# Side-chain changes in a nanobody directed at a HigB family toxin

The target was a type II toxin-antitoxin system HigB family toxin from Dyadobacter.

Target sequence: MFCSNNREFAHPLDRWYDQALKANWASFSDVKQTCNSVDSIGNALFVFNIGGNKCRLIARILFKKRTLYIRFIGTHKEYDKVNLSKL

Starting nanobody (VHH), numbered sequentially along the chain: QVQLQESGGGLVQAGGSLRLSCAASGSISNAYALTWYRQAPGKQREWVATMLPNGMLMYASSVEGRFTLSRDNAKNTVYLQMNSLKPEDTAVYYCNLKRRGLDYWGQGTQVTVSS

Here is the predicted structure of the unmutated complex.
Amino acid sequence: MFCSNNREFAHPLDRWYDQALKANWASFSDVKQTCNSVDSIGNALFVFNIGGNKCRLIARILFKKRTLYIRFIGTHKEYDKVNLSKL
Amino acid sequence: QVQLQESGGGLVQAGGSLRLSCAASGSISNAYALTWYRQAPGKQREWVATMLPNGMLMYASSVEGRFTLSRDNAKNTVYLQMNSLKPEDTAVYYCNLKRRGLDYWGQGTQVTVSS
């Protein structure tokens, strides 16, 4: 159900959601421990490689506020076109 | 068994605000993920926002900065504050409580945003 916005990535997105559900993300180190295919790209933005690199998810994570905004979900090709400064 | 009742929907002009409520018939424990979905006519149901059991708040990009989740444990109620509303926010909004093996839905509340 979480994946309803991006049905083509349903299974890997649901798995990512389950990881976030079980985790207590207080820092990037915590995120990396849960999702080892994650990179910080500045401005509180993090890129997750999901489903064996089938899907890129960009989230803004404000750890002190315990708030996450999903900014982008798409294929590797679609990610290459994203203007990161506008996120 | 938990029963959910959404309220607070209505007709509002673009740029306006509404606060949706989701009242539960029993105590909402921290074990539930609390989610709002929406569905516009002819479109698939769309995830909007979730409060995770660990307290983390998650939002879809389409509502970032405009929608805010909160809860009132004393009233067993979850709120979705919707500001700066746009015509594309027009939909039936559904509240969902989910935990291991349990999945409860409300009946929905209509939000209509006129231009």

All structures and binding effects described here came from computation rather than measurement.

## Round 1: M58->F and K98->R

The predicted result of M58->F in the binder's CDR2 and K98->R in its CDR3 was an improvement. M58 had rested against target W16 and L68. The phenylalanine kept both partners and added target Y17, suggesting that a broad ring suited this hydrophobic patch between helix and strand. Position 98, previously without a steady partner, only grazed target M1, and binder Q44 lost contact with target R7. Neither change was tested alone, and both entered the baseline.

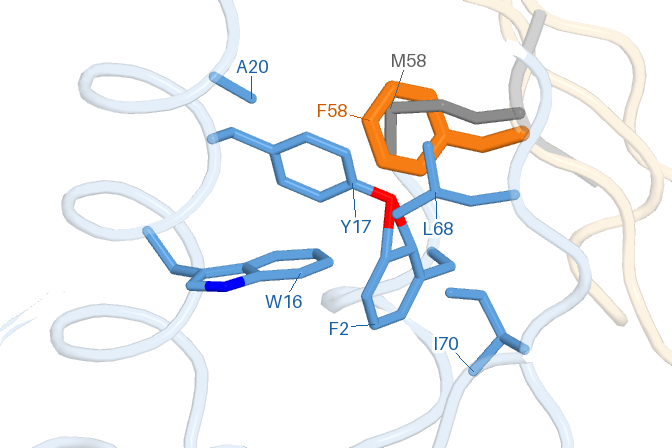
M58->F is shown near target W16, Y17 and L68, with the old side chain gray, the new one orange and target residues blue. Here and below, any dashes link polar atoms that lie close in one sampled model; the text counts only contacts that most of the models share.

## Round 2: M56->F

Adding M56->F to CDR2 was predicted to make binding weaker. The methionine had touched target A20, W25 and R66. The ring gave up A20 but also reached target I61, T67 and L68. Meanwhile, binder L52 lost target Y17, and binder N54 lost its hydrogen bond to the target A20 backbone while gaining one to target N24. Accommodating the ring among these neighbors may have cost more than it returned. The change was dropped.

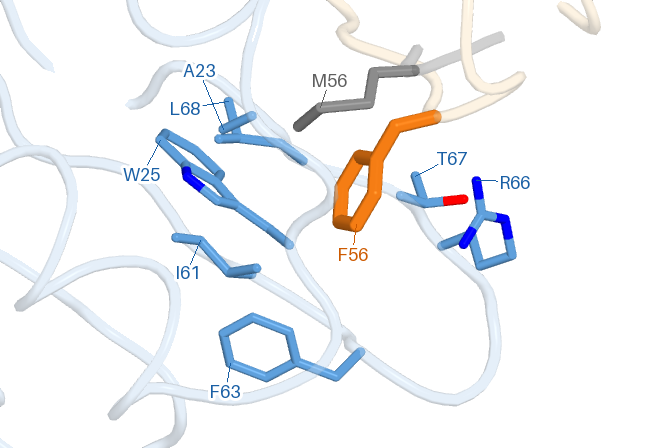
M56->F is shown beside target W25, I61, R66, T67 and L68.

## Round 3: R99->F

Once R99->F was introduced into CDR3, the modelled interaction persisted essentially unaltered. Neither side chain made steady contact with the target, which probably explained why exchanging a charge for an aromatic ring mattered so little. The baseline kept R99.

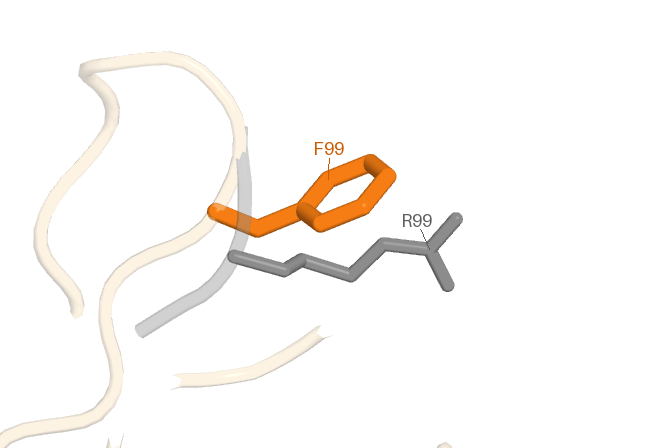
R99->F is shown with no target residue near enough to be drawn.

## Round 4: L52->F, N54->K and L57->P

What the CDR2 changes L52->F, N54->K and L57->P did was sharply reduce predicted binding. The variant could not be placed reliably on the target, so its contacts were unknown.

In the baseline, L52 had lain against target M1, Y17, A20 and L21, and N54 had hydrogen-bonded to the backbone of the last two. Binder L57 had paired its backbone with target R66 and L68. Proline lacks the amide hydrogen used in such pairing, making it a plausible cause, although the other changes could have contributed. All were discarded.

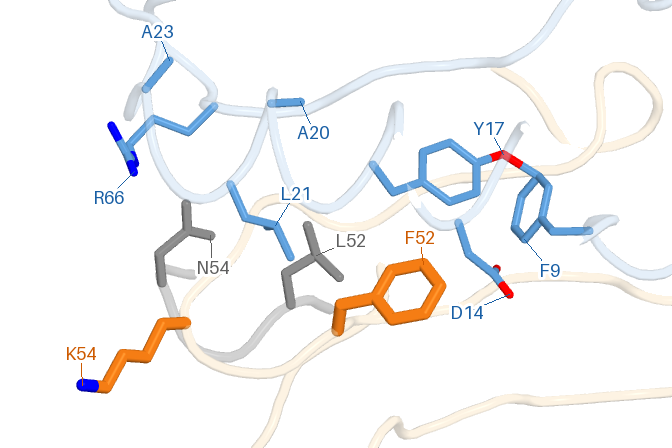
L52->F and N54->K are shown with target Y17, A20, L21, A23 and R66.

## Round 5: M56->D and F58->I

The binder was modified through M56->D and F58->I in CDR2, and its predicted affinity fell steeply. No dependable model of the complex emerged. M56 had covered target A20, W25 and R66, and F58 had covered target W16, Y17 and L68. A carboxylate would be costly to bury on this largely nonpolar surface, and a branched isoleucine might not fill the ring's space. The baseline stood.

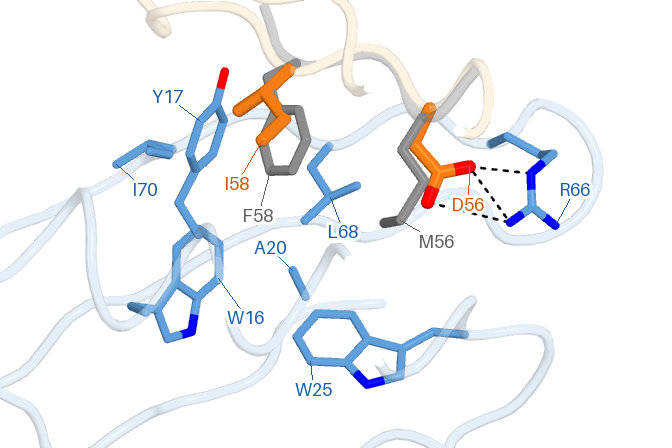
M56->D and F58->I are shown among target W16, Y17, W25, R66 and L68.

## Round 6: N54->S and R99->F

The pairing of N54->S in CDR2 with R99->F in CDR3 seemed to help predicted binding. N54 had hydrogen-bonded to the backbone of target A20 and L21. The shorter serine bonded to that of target A23 instead, touched target N24 and kept the backbone bond to target R66. Binder T35 and T50 both gained hydrogen bonds to target Y17, although some contact with target M1 was lost.

F99 still had no steady partner and had been neutral alone, so the serine was the likelier source of the gain. Both were carried forward.

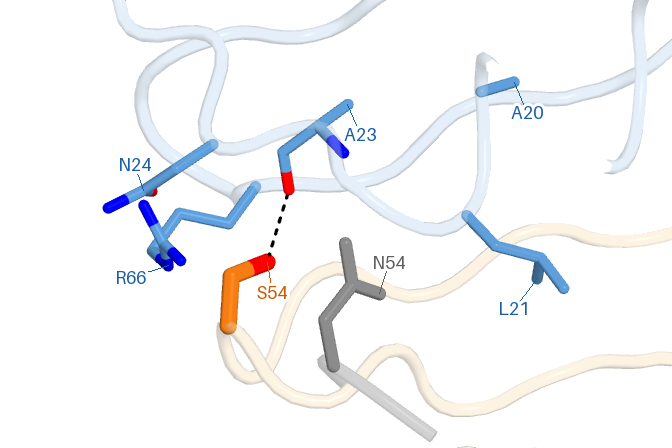
N54->S is shown beside target A20, L21, A23, N24 and R66.

## Round 7: L52->A

For L52->A in CDR2, the computed verdict was an improvement. The leucine had touched target L21 and A23, whereas the alanine retained only L21. Around it, binder T50 gained contact with target L21, binder M56 with target L68, and binder L57 with target T67. Removing bulk may have let CDR2 settle against helix and strand, outweighing losses that included binder S54's hydrogen bond to target A23. A52 joined the baseline.

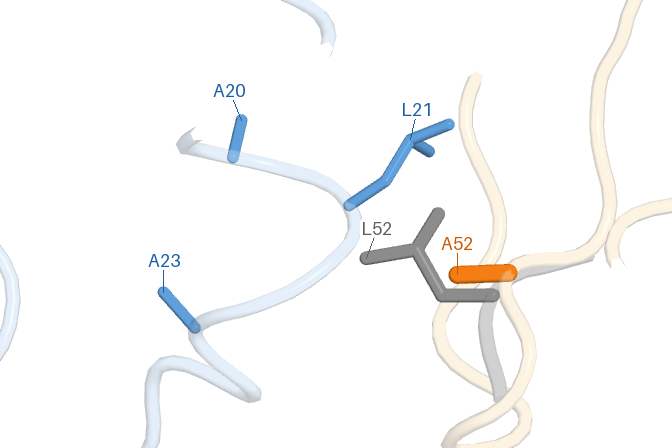
L52->A is shown with target A20, L21 and A23.

## Round 8: S54->A and G55->V

Adding S54->A and G55->V to CDR2 was expected to weaken binding. Like the serine, A54 touched target N24 and bonded through its backbone to target R66, while position 55 merely brushed R66 before and after. The contacts therefore did not explain the loss, though a branched valine may have strained a turn that glycine tolerated. Neither change was kept.

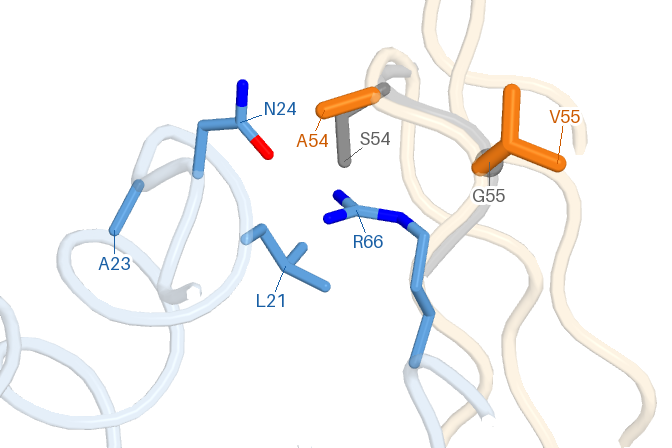
S54->A and G55->V are shown near target L21, A23, N24 and R66.

## Round 9: P53->K, S54->G and F58->M

Once P53->K, S54->G and F58->M were introduced into CDR2, the predicted interaction weakened. Position 53 still only skimmed target L21. G54 kept the backbone bond to target R66 but lost target N24. At position 58, methionine retained target A20 and L68 and exchanged target L21 for W16 and Y17, while binder L57 lost target T67. Greater loop flexibility or the missing ring could have been responsible, and the baseline was retained.

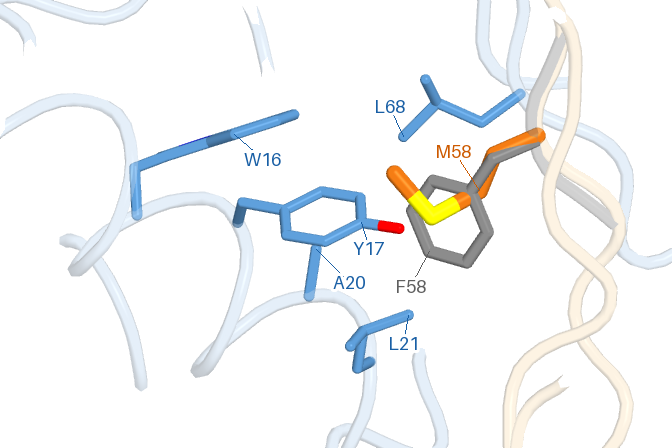
F58->M is shown among target W16, Y17, A20, L21 and L68.

## Round 10: P53->R, G55->D and M56->F

The combined effect of P53->R, G55->D and M56->F in CDR2 was to boost predicted binding. F56 kept the methionine's contacts with target W25, R66 and L68 and added N24 and T67. R53 had no steady partner, and D55 remained at the fringe of target R66. In CDR1, binder Y32 now lay against target L21 and K22 and hydrogen-bonded to the target D18 backbone.

M56->F alone had been unfavorable in round 2. The smaller residues since installed at binder positions 52 and 54 may have made room for it, or the accompanying changes may have reshaped the loop. All three entered the baseline.

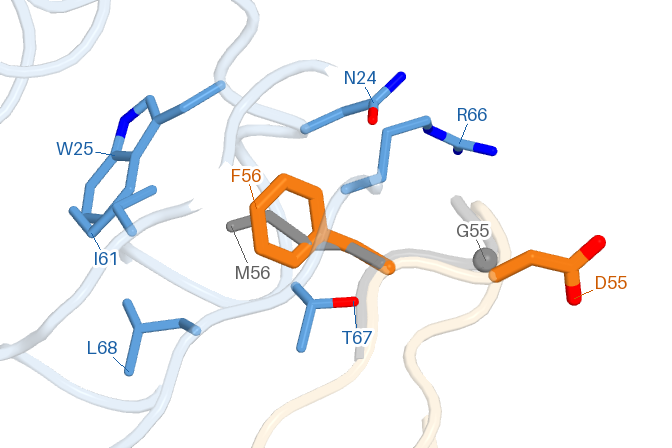
M56->F and G55->D are shown with target N24, W25, R66, T67 and L68.

## Round 11: S54->F and L57->F

With CDR2 modified through S54->F and L57->F, the binder's computed affinity fell. F54 added contact with target A23, but binder F56 lost target N24. F57 preserved the backbone pairing with target R66 and L68 yet lost the leucine's contact with target T67. The extra rings apparently fitted this edge of the interface less well, and both were rejected.

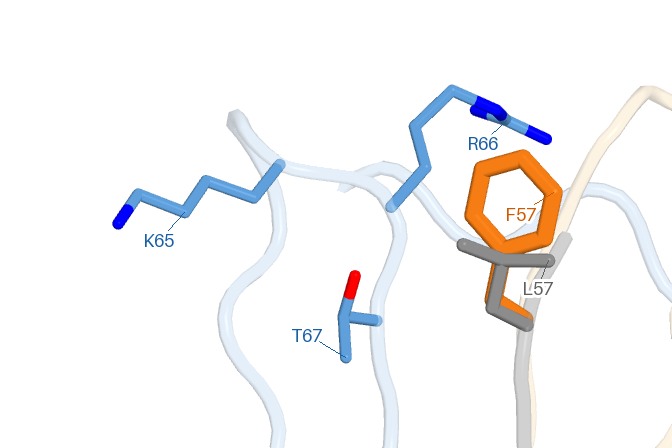
L57->F is shown beside target K65, R66 and T67.

## Round 12: Y32->M and T50->W

Y32->M in CDR1 and T50->W in CDR2 seemed to hurt predicted binding severely. M32 still touched target L21 but lost target K22 and the hydrogen bond to the D18 backbone. W50 spread over target Y17, A20 and L21 at the expense of the threonine's hydrogen bond to Y17. Farther away, binder E64 lost its salt bridge to target R60. Added hydrophobic bulk apparently could not replace these polar interactions, and the baseline was unchanged.

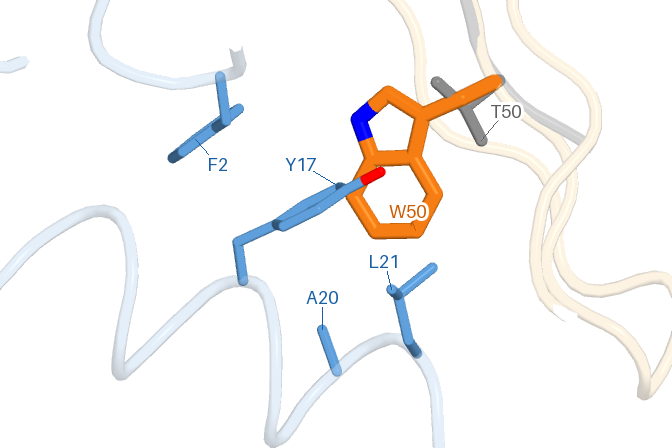
T50->W is shown near target F2, Y17, A20 and L21.

## Round 13: A52->G and F58->D

The prediction for A52->G and F58->D in CDR2 was a major setback. No trustworthy bound arrangement was found. In the baseline, A52 had touched target L21, and F58 had rested on target A20, L21 and L68. Aspartate would bring a charge onto these nonpolar side chains, a likely penalty, while glycine would remove the remaining side-chain contact at position 52. Both changes were set aside.

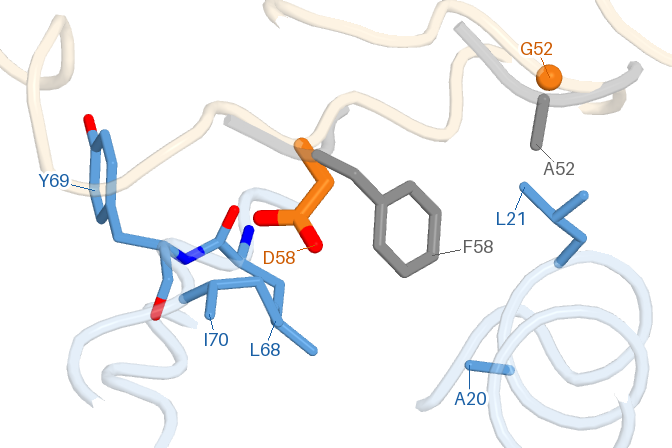
F58->D and A52->G are laid onto the baseline's pose beside target A20, L21, L68, Y69 and I70.

## Round 14: F56->L and Y59->K

Adding F56->L and Y59->K to CDR2 was predicted to make binding far weaker. Where F56 had spanned target N24, W25, R66, T67 and L68, leucine reached only R66. K59 preserved the tyrosine's backbone pairing with target L68 and I70 and its contacts with T67 and Y69, though a flexible, charged chain may have covered them less well. A new salt bridge from binder R98 to target D18 did not compensate, and the baseline stood.

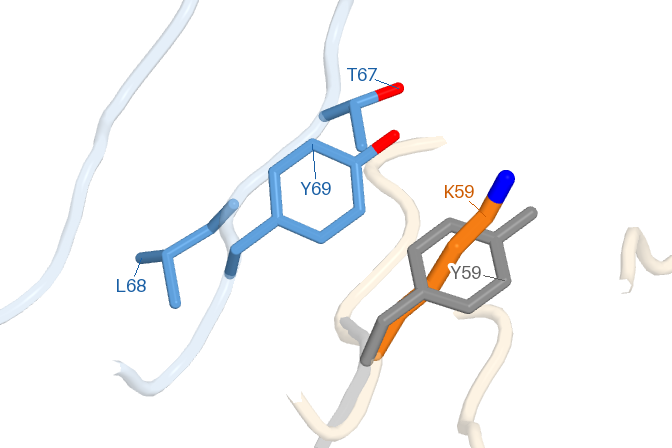
Y59->K is shown against target T67, L68 and Y69.

## Round 15: Y32->F, S54->E and F56->L

Once Y32->F was introduced into CDR1, with S54->E and F56->L in CDR2, the modelled interaction weakened. Lacking the hydroxyl, F32 lost the bond to target D18 and lay against target Y17 and L21. E54 lost target N24, and L56 gained target A20 and L21 while leaving N24, W25 and T67. Binder T50 also lost its hold on target Y17. Any of these losses could have mattered, and none of the changes was kept.

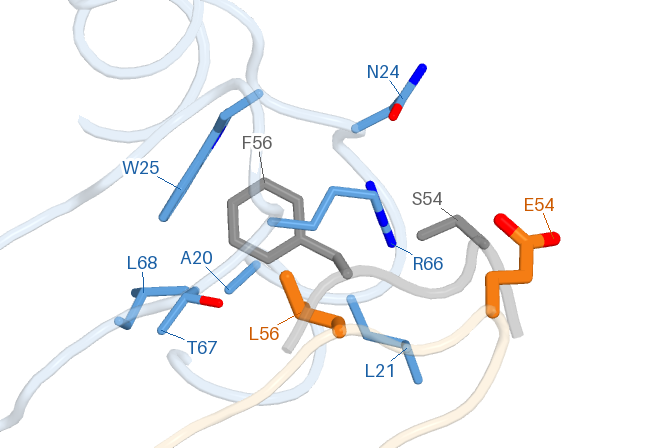
F56->L and S54->E are shown among target A20, L21, N24, W25, R66 and L68.

## Round 16: Y32->H, A52->E and Y59->H

What Y32->H in CDR1 did, together with A52->E and Y59->H in CDR2, was greatly reduce predicted binding. The complex was too uncertain for contacts to be assigned. Glutamate may have been too large and polar for the alanine's place against target L21. The shorter histidines might also have failed to reproduce Y32's reach to target D18 and Y59's coverage of target T67 and Y69. The variant was discarded.

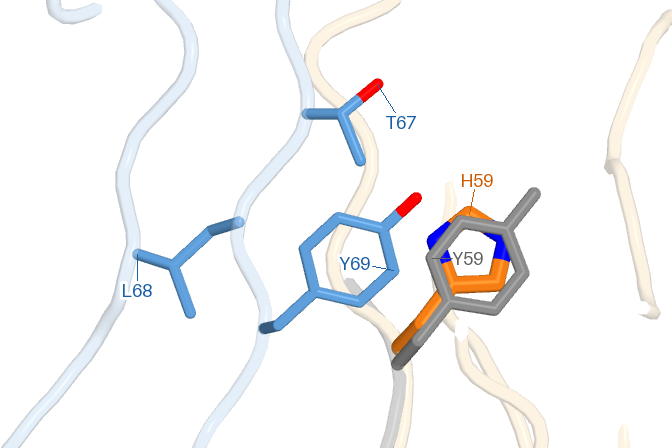
Y59->H is shown beside target T67, L68 and Y69.

## Round 17: Y32->D, S54->N and D55->G

The binder was altered through Y32->D in CDR1 and S54->N and D55->G in CDR2, and its expected affinity fell. D32 kept none of the tyrosine's contacts with target D18, L21 and K22. N54 gained hydrogen bonds to target R66 and the A23 backbone, position 55 stayed marginal, and binder F56 lost target N24. Losing the tyrosine plausibly outweighed the new bonds, and the baseline was retained.

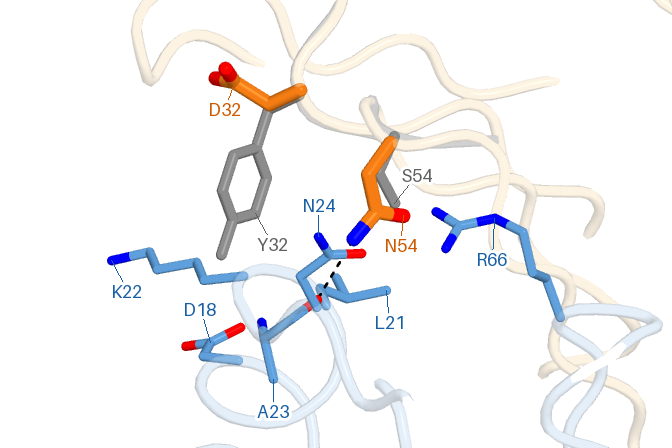
S54->N and Y32->D are shown with target D18, L21, K22, A23, N24 and R66.

## The best design and what the target favors

The best design was the baseline set in round 10, which was predicted to bind far better than the starting nanobody. It carried L52->A, P53->R, N54->S, G55->D, M56->F, M58->F, K98->R and R99->F.

Final sequence: QVQLQESGGGLVQAGGSLRLSCAASGSISNAYALTWYRQAPGKQREWVATMARSDFLFYASSVEGRFTLSRDNAKNTVYLQMNSLKPEDTAVYYCNLRFRGLDYWGQGTQVTVSS

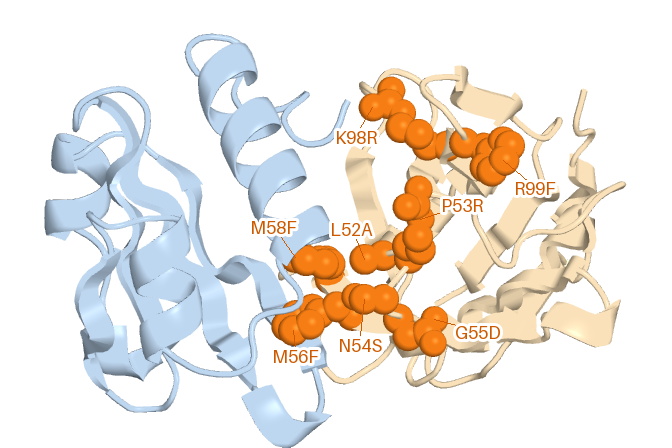
The final complex is shown with the target pale blue, the binder pale orange and the side chains that differ from the start as orange spheres.

The predictions favored a binder that paired the backbone of its L57, Y59 and S61 with the target strand at R66, L68 and I70. Framework residues, never varied, flanked this pairing: binder Y37, R45, W47 and W105 met the target's N-terminus, and binder E64 formed salt bridges with target R60 and R71. CDR3 made no steady contact in the final complex.

The favored binder side chains were aromatic at 58, over target A20, L21 and L68, and tyrosine at 59, over target T67 and Y69. Phenylalanine at 56, beside target W25, was favored only in the remodelled loop, with small alanine and serine residues at 52 and 54. Binder Y32 and T50 combined packing with hydrogen bonds to the target helix at D18 and Y17, respectively.

The predictions disfavored proline at binder position 57, acidic residues at 52, 56 or 58, large rings at 50, 54 or 57, leucine at 56, and replacement of Y32 or Y59. Because these warnings came from combined changes, each was less certain for the single residue than for the combination tested.